Side-chain substitutions in a minibinder against a Bacillales phage protein

The target was a phage protein from Bacillales, with the sequence: MEKKVEIPSLEYLKGLTEEGVKNFEQTVLEGPLFKEIIRKIEDAALDGLAIYEKKIESDDDVRALKVICTALKENDFYCEIETKEKTGLLMGKYYQKYFVVKWESKNTNGDEKK

The starting minibinder had the sequence: GLSEEMIEEVKDVFSNFNLWAKENGLSGFKADKKEPYLNEEAFRIFLREQGHDSPALFRLQVRLFYRVFYEQQ

Co-folded model of the target and the binder:
């Protein structure tokens, strides 16, 4: 017995995509990756640093890192996925991506925190 | 032999290749010992986009892929 395949409307699919994006974002922000990153940021701060850098590896979830980065930016942190040039013994010049968070300006005369 | 610094560089290069491949909707490589895989055509394009248009460098990196990911695992 053949079943007719119904093609959903464009608006319905766009709505599903929006719901899916929101669900993914919530899952990431409630998940272990974000908790680990916050802990690492706190550890760096306790060591007297004002920066956290994580090398992005092929098994990292870059989509999740972008969600986390957006959340940190919304809370007034510097957060970017940065590309840094490196000098290698075999390649000469090559590039490496880092997940970077910063929470203090280098110029103390402009400090806005009370 | 390969120094630890060279091994790390190879791992970094191929890790970046997999990230690039994913962003471009392409397969990259698999470190599966039973069925090793490297998408050599995509890797060649990746290297050219990094400014590395040398066939000798491409061939070297392909050889190093197998040495680092399969022969040392």
């Amino acid at each position: 017995m053949e079943k007719k395949v119904e093609i959903p409307s464009l608006e319905y699919l766009k709505g599903l995509t929006e719901e899916g994006v929101k669900n993914f974002e919530q899952t990431v922000l409630e998940g272990p990756l974000f908790k680990e990153i916050i802990r690492k940021i706190e550890d760096a701060a306790l060591d007297g640093l004002a920066i956290y850098e994580k090398k992005i590896e092929s098994d990292d979830d870059v989509r999740a890192l972008k969600v986390i980065c957006t959340a940190l930016k919304e809370n007034d942190f510097y957060c970017e996925i940065e590309t840094k040039e490196k000098t290698g013994l075999l390649m000469g010049k090559y590039y490496q991506k880092y997940f970077v968070v910063k929470w203090e300006s280098k110029n103390t005369n402009g400090d806005e925190k009370k | 032999g390969l120094s630890e610094e060279m091994i790390e560089e190879v791992k970094d290069v191929f890790s970046n290749f997999n990230l690039w491949a994913k962003e471009n909707g392409l397969s990259g490589f698999k470190a599966d010992k039973k069925e090793p895989y490297l998408n050599e055509e995509a890797f060649r394009i990746f290297l050219r986009e990094q400014g590395h248009d040398s066939p000798a460098l491409f061939r070297l990196q392909v050889r190093l892929f197998y040495r680092v990911f399969y022969e040392q695992q």

All structures and outcomes described here were computed, not measured.

The first mutant, combining E8L, D12L, N16A and N18L, scored far below the starting design, which remained the template. In that design, binder Glu8 and Asp12 formed salt bridges to target Lys55, Asp12 also paired with Lys86, Asn16 hydrogen-bonded to Gln96 and the Tyr95 backbone, and Asn18 touched Ser58. The mutant could not be placed reliably on the target. Hydrocarbon side chains probably suited this polar surface poorly, though no single substitution could be blamed.

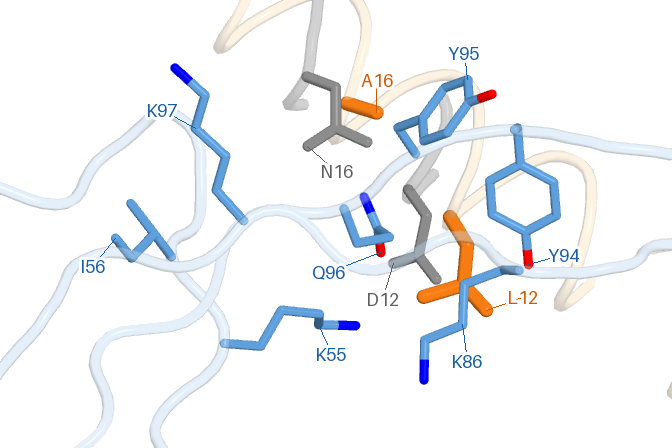
D12L and N16A near target Lys55, Lys86, Tyr95 and Gln96, with old side chains in gray, new ones in orange and target residues in blue. The close-ups each come from a single predicted structure, whose polar contacts are dashed; the description keeps to bonds found in a majority of the models.

K22L scored level with the template and was not kept. Binder Lys22 had only grazed target Ser58, whereas leucine lay against Val62 and Arg63. Meanwhile, binder Asp12 gained contacts with target Tyr94 and Gln96 but lost its salt bridge to Lys86, so gains and losses may have cancelled.

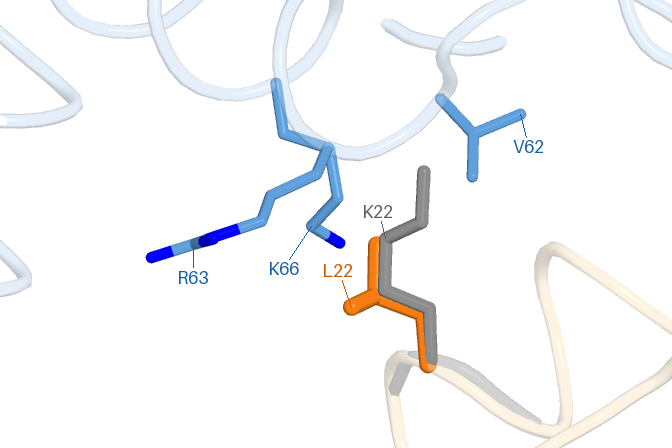
K22L near target Val62, Arg63 and Lys66, with the old binder laid onto the new pose.

Together, S27P, L47M, Q61M and R67E were predicted to be harmless but no help, and the template stood. Binder positions 27 and 67 had no lasting target contact before or after. Met47 touched target Met91 as leucine had, and Met61 added Leu90 to the Met91 contact made by glutamine.

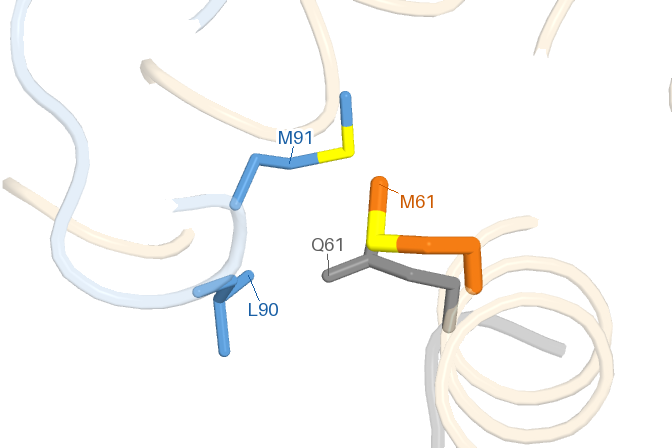
Q61M beside target Leu90 and Met91.

K22R left predicted binding about the same and was set aside. Arginine turned the binder's faint contact with target Ser58 into a hydrogen bond to its backbone, a bond that may have been worth little where water could compete.

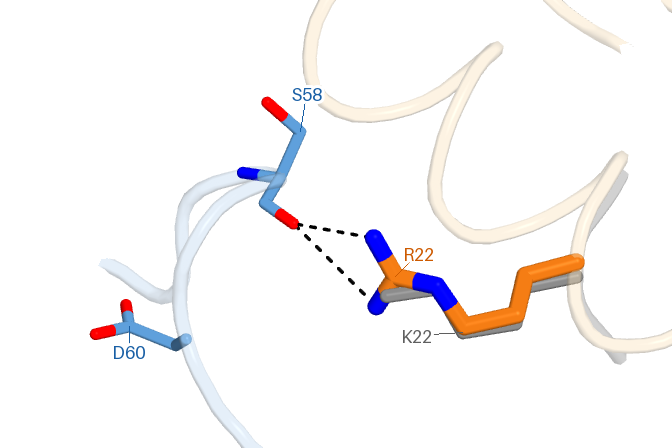
K22R near target Ser58 and Asp60.

The pair S15D and N16S also scored alongside the template, which was retained. Binder Asp15 kept serine's hydrogen bond to the target Ser58 backbone and added one to its side chain, but brought a negative charge close to Glu57. Binder Ser16 preserved asparagine's bonds to target Tyr95 and Gln96.

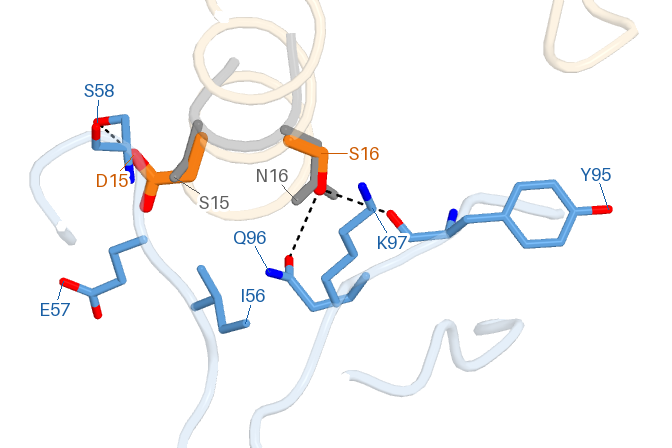
S15D and N16S near target Glu57, Ser58, Tyr95 and Gln96.

A mutant carrying F14Q, S15D, L47M and Q61M was predicted to bind more tightly and became the template. Binder Asp15 bonded to the side chain of target Ser58, Met47 stayed against Met91, and Met61 reached both Leu90 and Met91. Binder Asp12 gained a hydrogen bond to target Tyr94, while Glu8 lost its salt bridge to Lys55. Only F14Q had not already appeared in a neutral mutant, yet neither residue at position 14 held a target contact. The gain could be credited only to the combination.

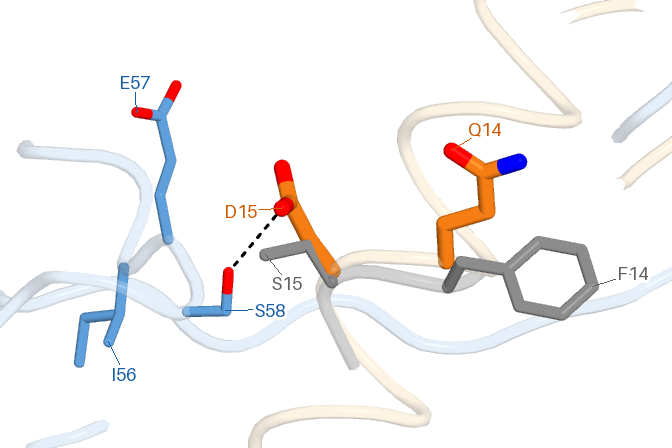
S15D and F14Q, with target Ile56, Glu57 and Ser58.

M6E was predicted to be neutral and was not adopted. In the binder's first helix, glutamate rested against target Leu89 and Leu90 just as methionine had, suggesting that its carbon stem was enough for this contact.

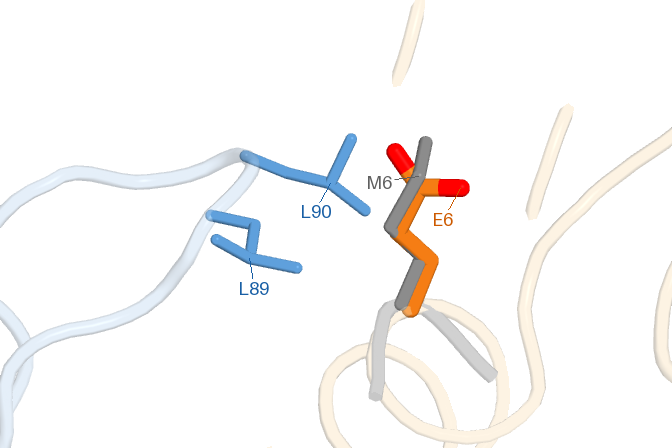
M6E beside target Leu89 and Leu90.

The charge reversal E23K scored about the same as the template, so Glu23 stayed. This binder glutamate had formed a salt bridge with target Lys97, while lysine found no stable partner. The ion pair apparently contributed little.

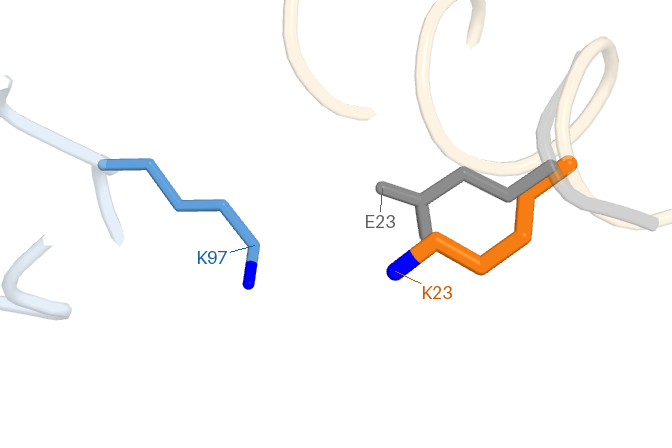
E23K near target Lys97.

S27Y with F46W was predicted to stabilize the complex, and both were carried forward. Binder position 27, in a loop, still made no persistent target contact. In the second helix, however, Trp46 reached target Met91, which phenylalanine had not. Binder Gln50 also met Met91 and Val13 regained target Tyr94, although Asn16 lost its bond to the Tyr95 backbone. The larger indole ring was the likelier source of the gain, but the substitutions were not tested separately.

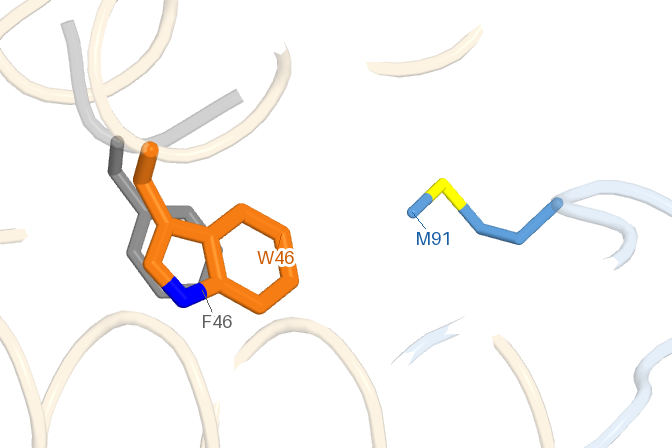
F46W beside target Met91.

N16S, now made alone, scored above the template and replaced it. Binder Asn16 had by this stage only leaned against target Gln96, whereas serine formed a hydrogen bond to it. The shorter side chain may have fitted the altered interface better. Its earlier pairing with S15D had brought no gain, so the benefit seemed to depend on context.

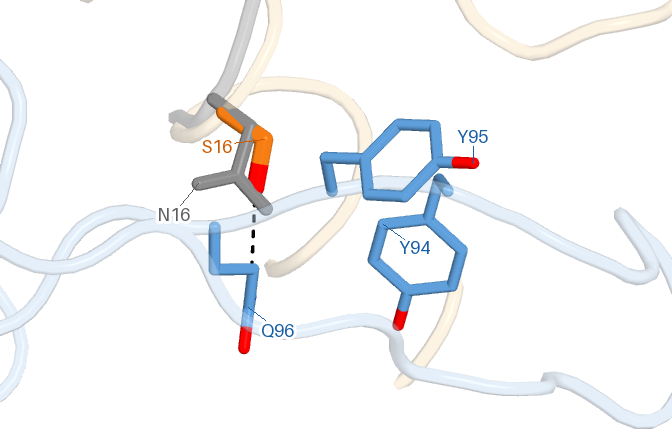
N16S near target Tyr94, Tyr95 and Gln96.

E9A was predicted to destabilize the complex severely and was discarded. Binder Glu9 had nestled against the target loop at Gly88, Leu89 and Leu90, hydrogen-bonding to the backbone of Leu89, Leu90 and Met91. A carboxylate can gather successive backbone NH groups, which a methyl group cannot do. No dependable binding arrangement emerged for the mutant, suggesting that Glu9 anchored the loop.

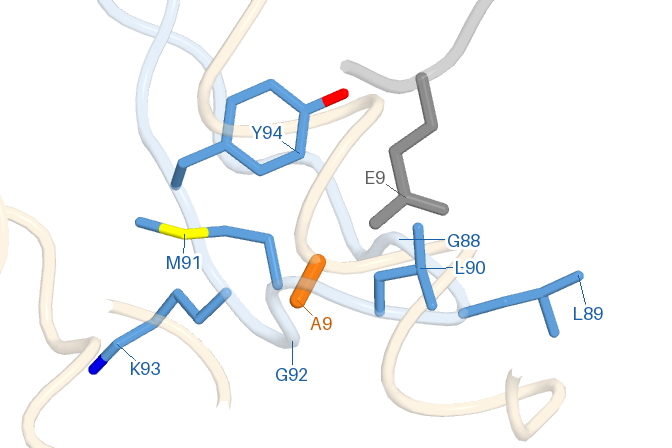
E9A near target Gly88 through Tyr94, with the mutant laid onto the earlier design's pose.

With H52T, the binder scored far below the template, and histidine was kept. From a binder loop, His52 had hydrogen-bonded to the backbone of target Met91 and Lys93 and lain against Met91 and Gly92. Threonine merely brushed Met91, probably lacking the reach and flat shape to follow this stretch of backbone.

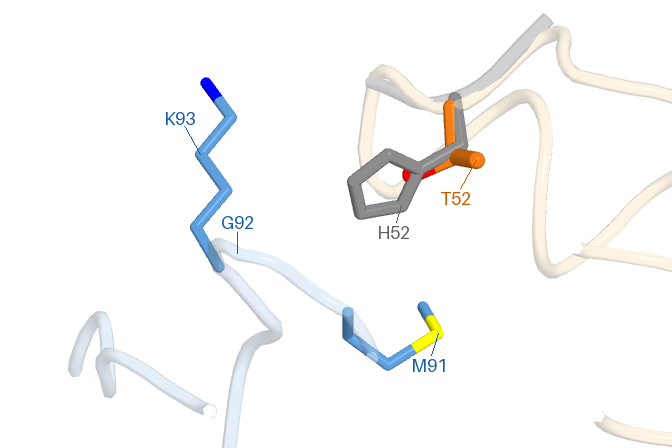
H52T near target Met91, Gly92 and Lys93.

L19V, E23D, E49I and Q50A together made no appreciable predicted difference and were left behind. Binder Val19 kept leucine's contacts with target Ile56 and Ser58 and added Glu57 and Lys97, while Asp23 preserved the Lys97 salt bridge. Ile49 settled more firmly against target Tyr95 than glutamate had. Ala50 touched Tyr95 too, but gave up glutamine's bond to that backbone and its contacts with Met91 and Tyr94.

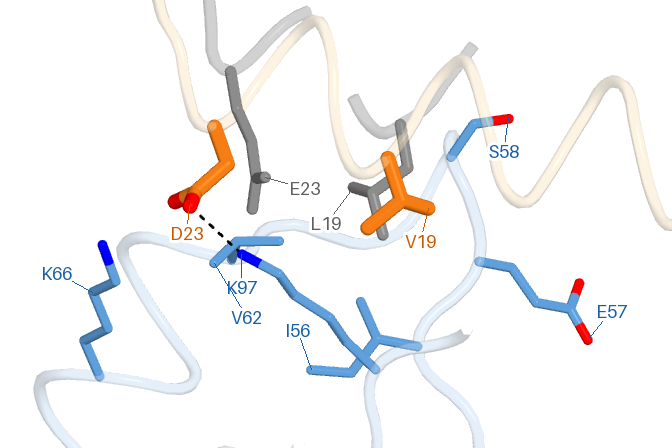
L19V and E23D near target Ile56, Glu57, Ser58 and Lys97.

The combination of S16K, E23Q, L57I and L64A was predicted to bind much more weakly and was dropped. Binder Lys16 lost serine's hydrogen bond to target Gln96 and placed a positive charge near Lys55. Gln23 exchanged the Lys97 salt bridge for contact with target Val62, and binder positions 57 and 64 remained marginal to the interface. Since that bridge had been dispensable earlier, repulsion and crowding at position 16 offered the most plausible explanation, though S16K was not isolated.

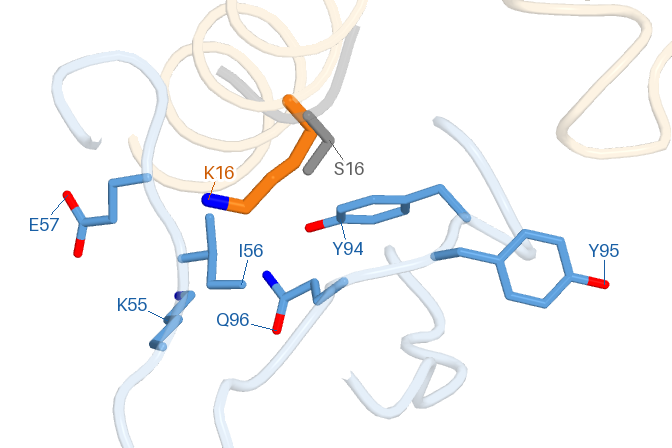
S16K near target Lys55, Tyr94 and Gln96.

W46Y was predicted to be very harmful, and the template was unchanged. Binder Trp46 had covered target Met91 and Tyr94, but tyrosine kept hold of neither, and binder Asp12 and Ser16 lost their hydrogen bonds to target Gln96. Like the original phenylalanine, tyrosine's single ring seemed too small to span this site.

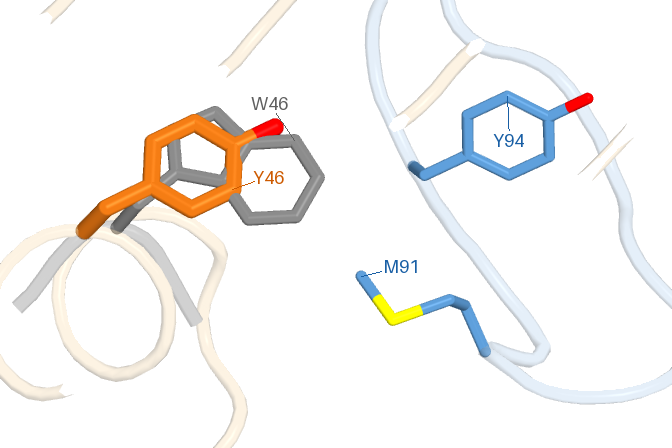
W46Y near target Met91 and Tyr94.

D12N plus Q50Y scored well below the template, a large loss, and neither was retained. Binder Asn12 still hydrogen-bonded to target Lys55, Tyr94 and Gln96, but could not reproduce aspartate's salt bridges to Lys55 and Lys86. Tyr50 touched Tyr95 but lost glutamine's other interactions, and binder Trp46 lost contact with target Met91. The missing charge, the added bulk or both could have been responsible.

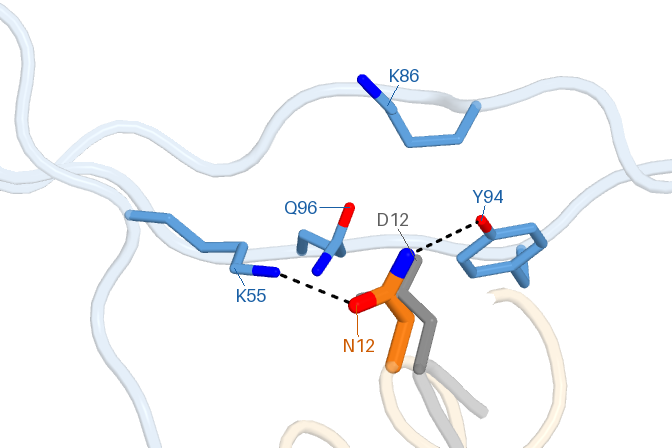
D12N near target Lys55, Lys86, Tyr94 and Gln96.

E23Q with H52K was predicted to destabilize the complex greatly and was not carried forward. Binder Gln23 lost the salt bridge to target Lys97. Lys52 kept histidine's bonds to the backbone of target Met91 and Lys93 but, like threonine, missed Gly92. The earlier tolerance at position 23 pointed to H52K, perhaps because the ring's shape mattered as well as its hydrogen bonds, but the contacts did not fully explain so large a loss.

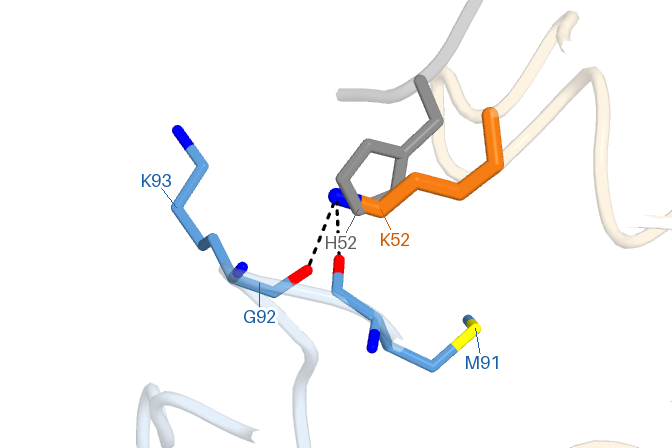
H52K near target Met91, Gly92 and Lys93.

The best design overall carried F14Q, S15D, N16S, S27Y, F46W, L47M and Q61M, and scored far above the starting design, with a confidently predicted interface. Its sequence was: GLSEEMIEEVKDVQDSFNLWAKENGLYGFKADKKEPYLNEEAFRIWMREQGHDSPALFRLMVRLFYRVFYEQQ

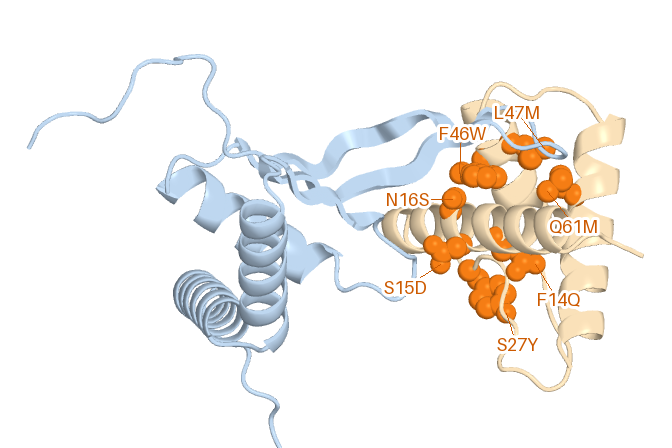
The final complex, with the target in pale blue, the binder in pale orange and the side chains that differ from the start as orange spheres.

The predictions favored a binder that gripped the target's Gly88 to Gly92 loop and the following strand through both backbone and side chains. Binder Glu9 and His52 supplied the backbone hydrogen bonds, and Trp46 supplied a broad ring against target Met91 and Tyr94, with binder Val13, Met47 and Met61 also surrounding Met91. Each of the first three was predicted to bind far more weakly when singly replaced, by alanine, threonine and tyrosine respectively.

On the neighboring polar surface, the predictions favored a small hydrogen-bonding residue at binder position 16, facing target Gln96. Less conclusively, they favored an acid at position 12, facing target Lys55 and Lys86. Mutants that made this patch hydrophobic, neutralized binder Asp12 or put lysine at position 16 all scored far lower, although each carried other substitutions. Binder positions 6, 22 and 23 tolerated quite different side chains, and new contacts at position 22 brought no predicted reward.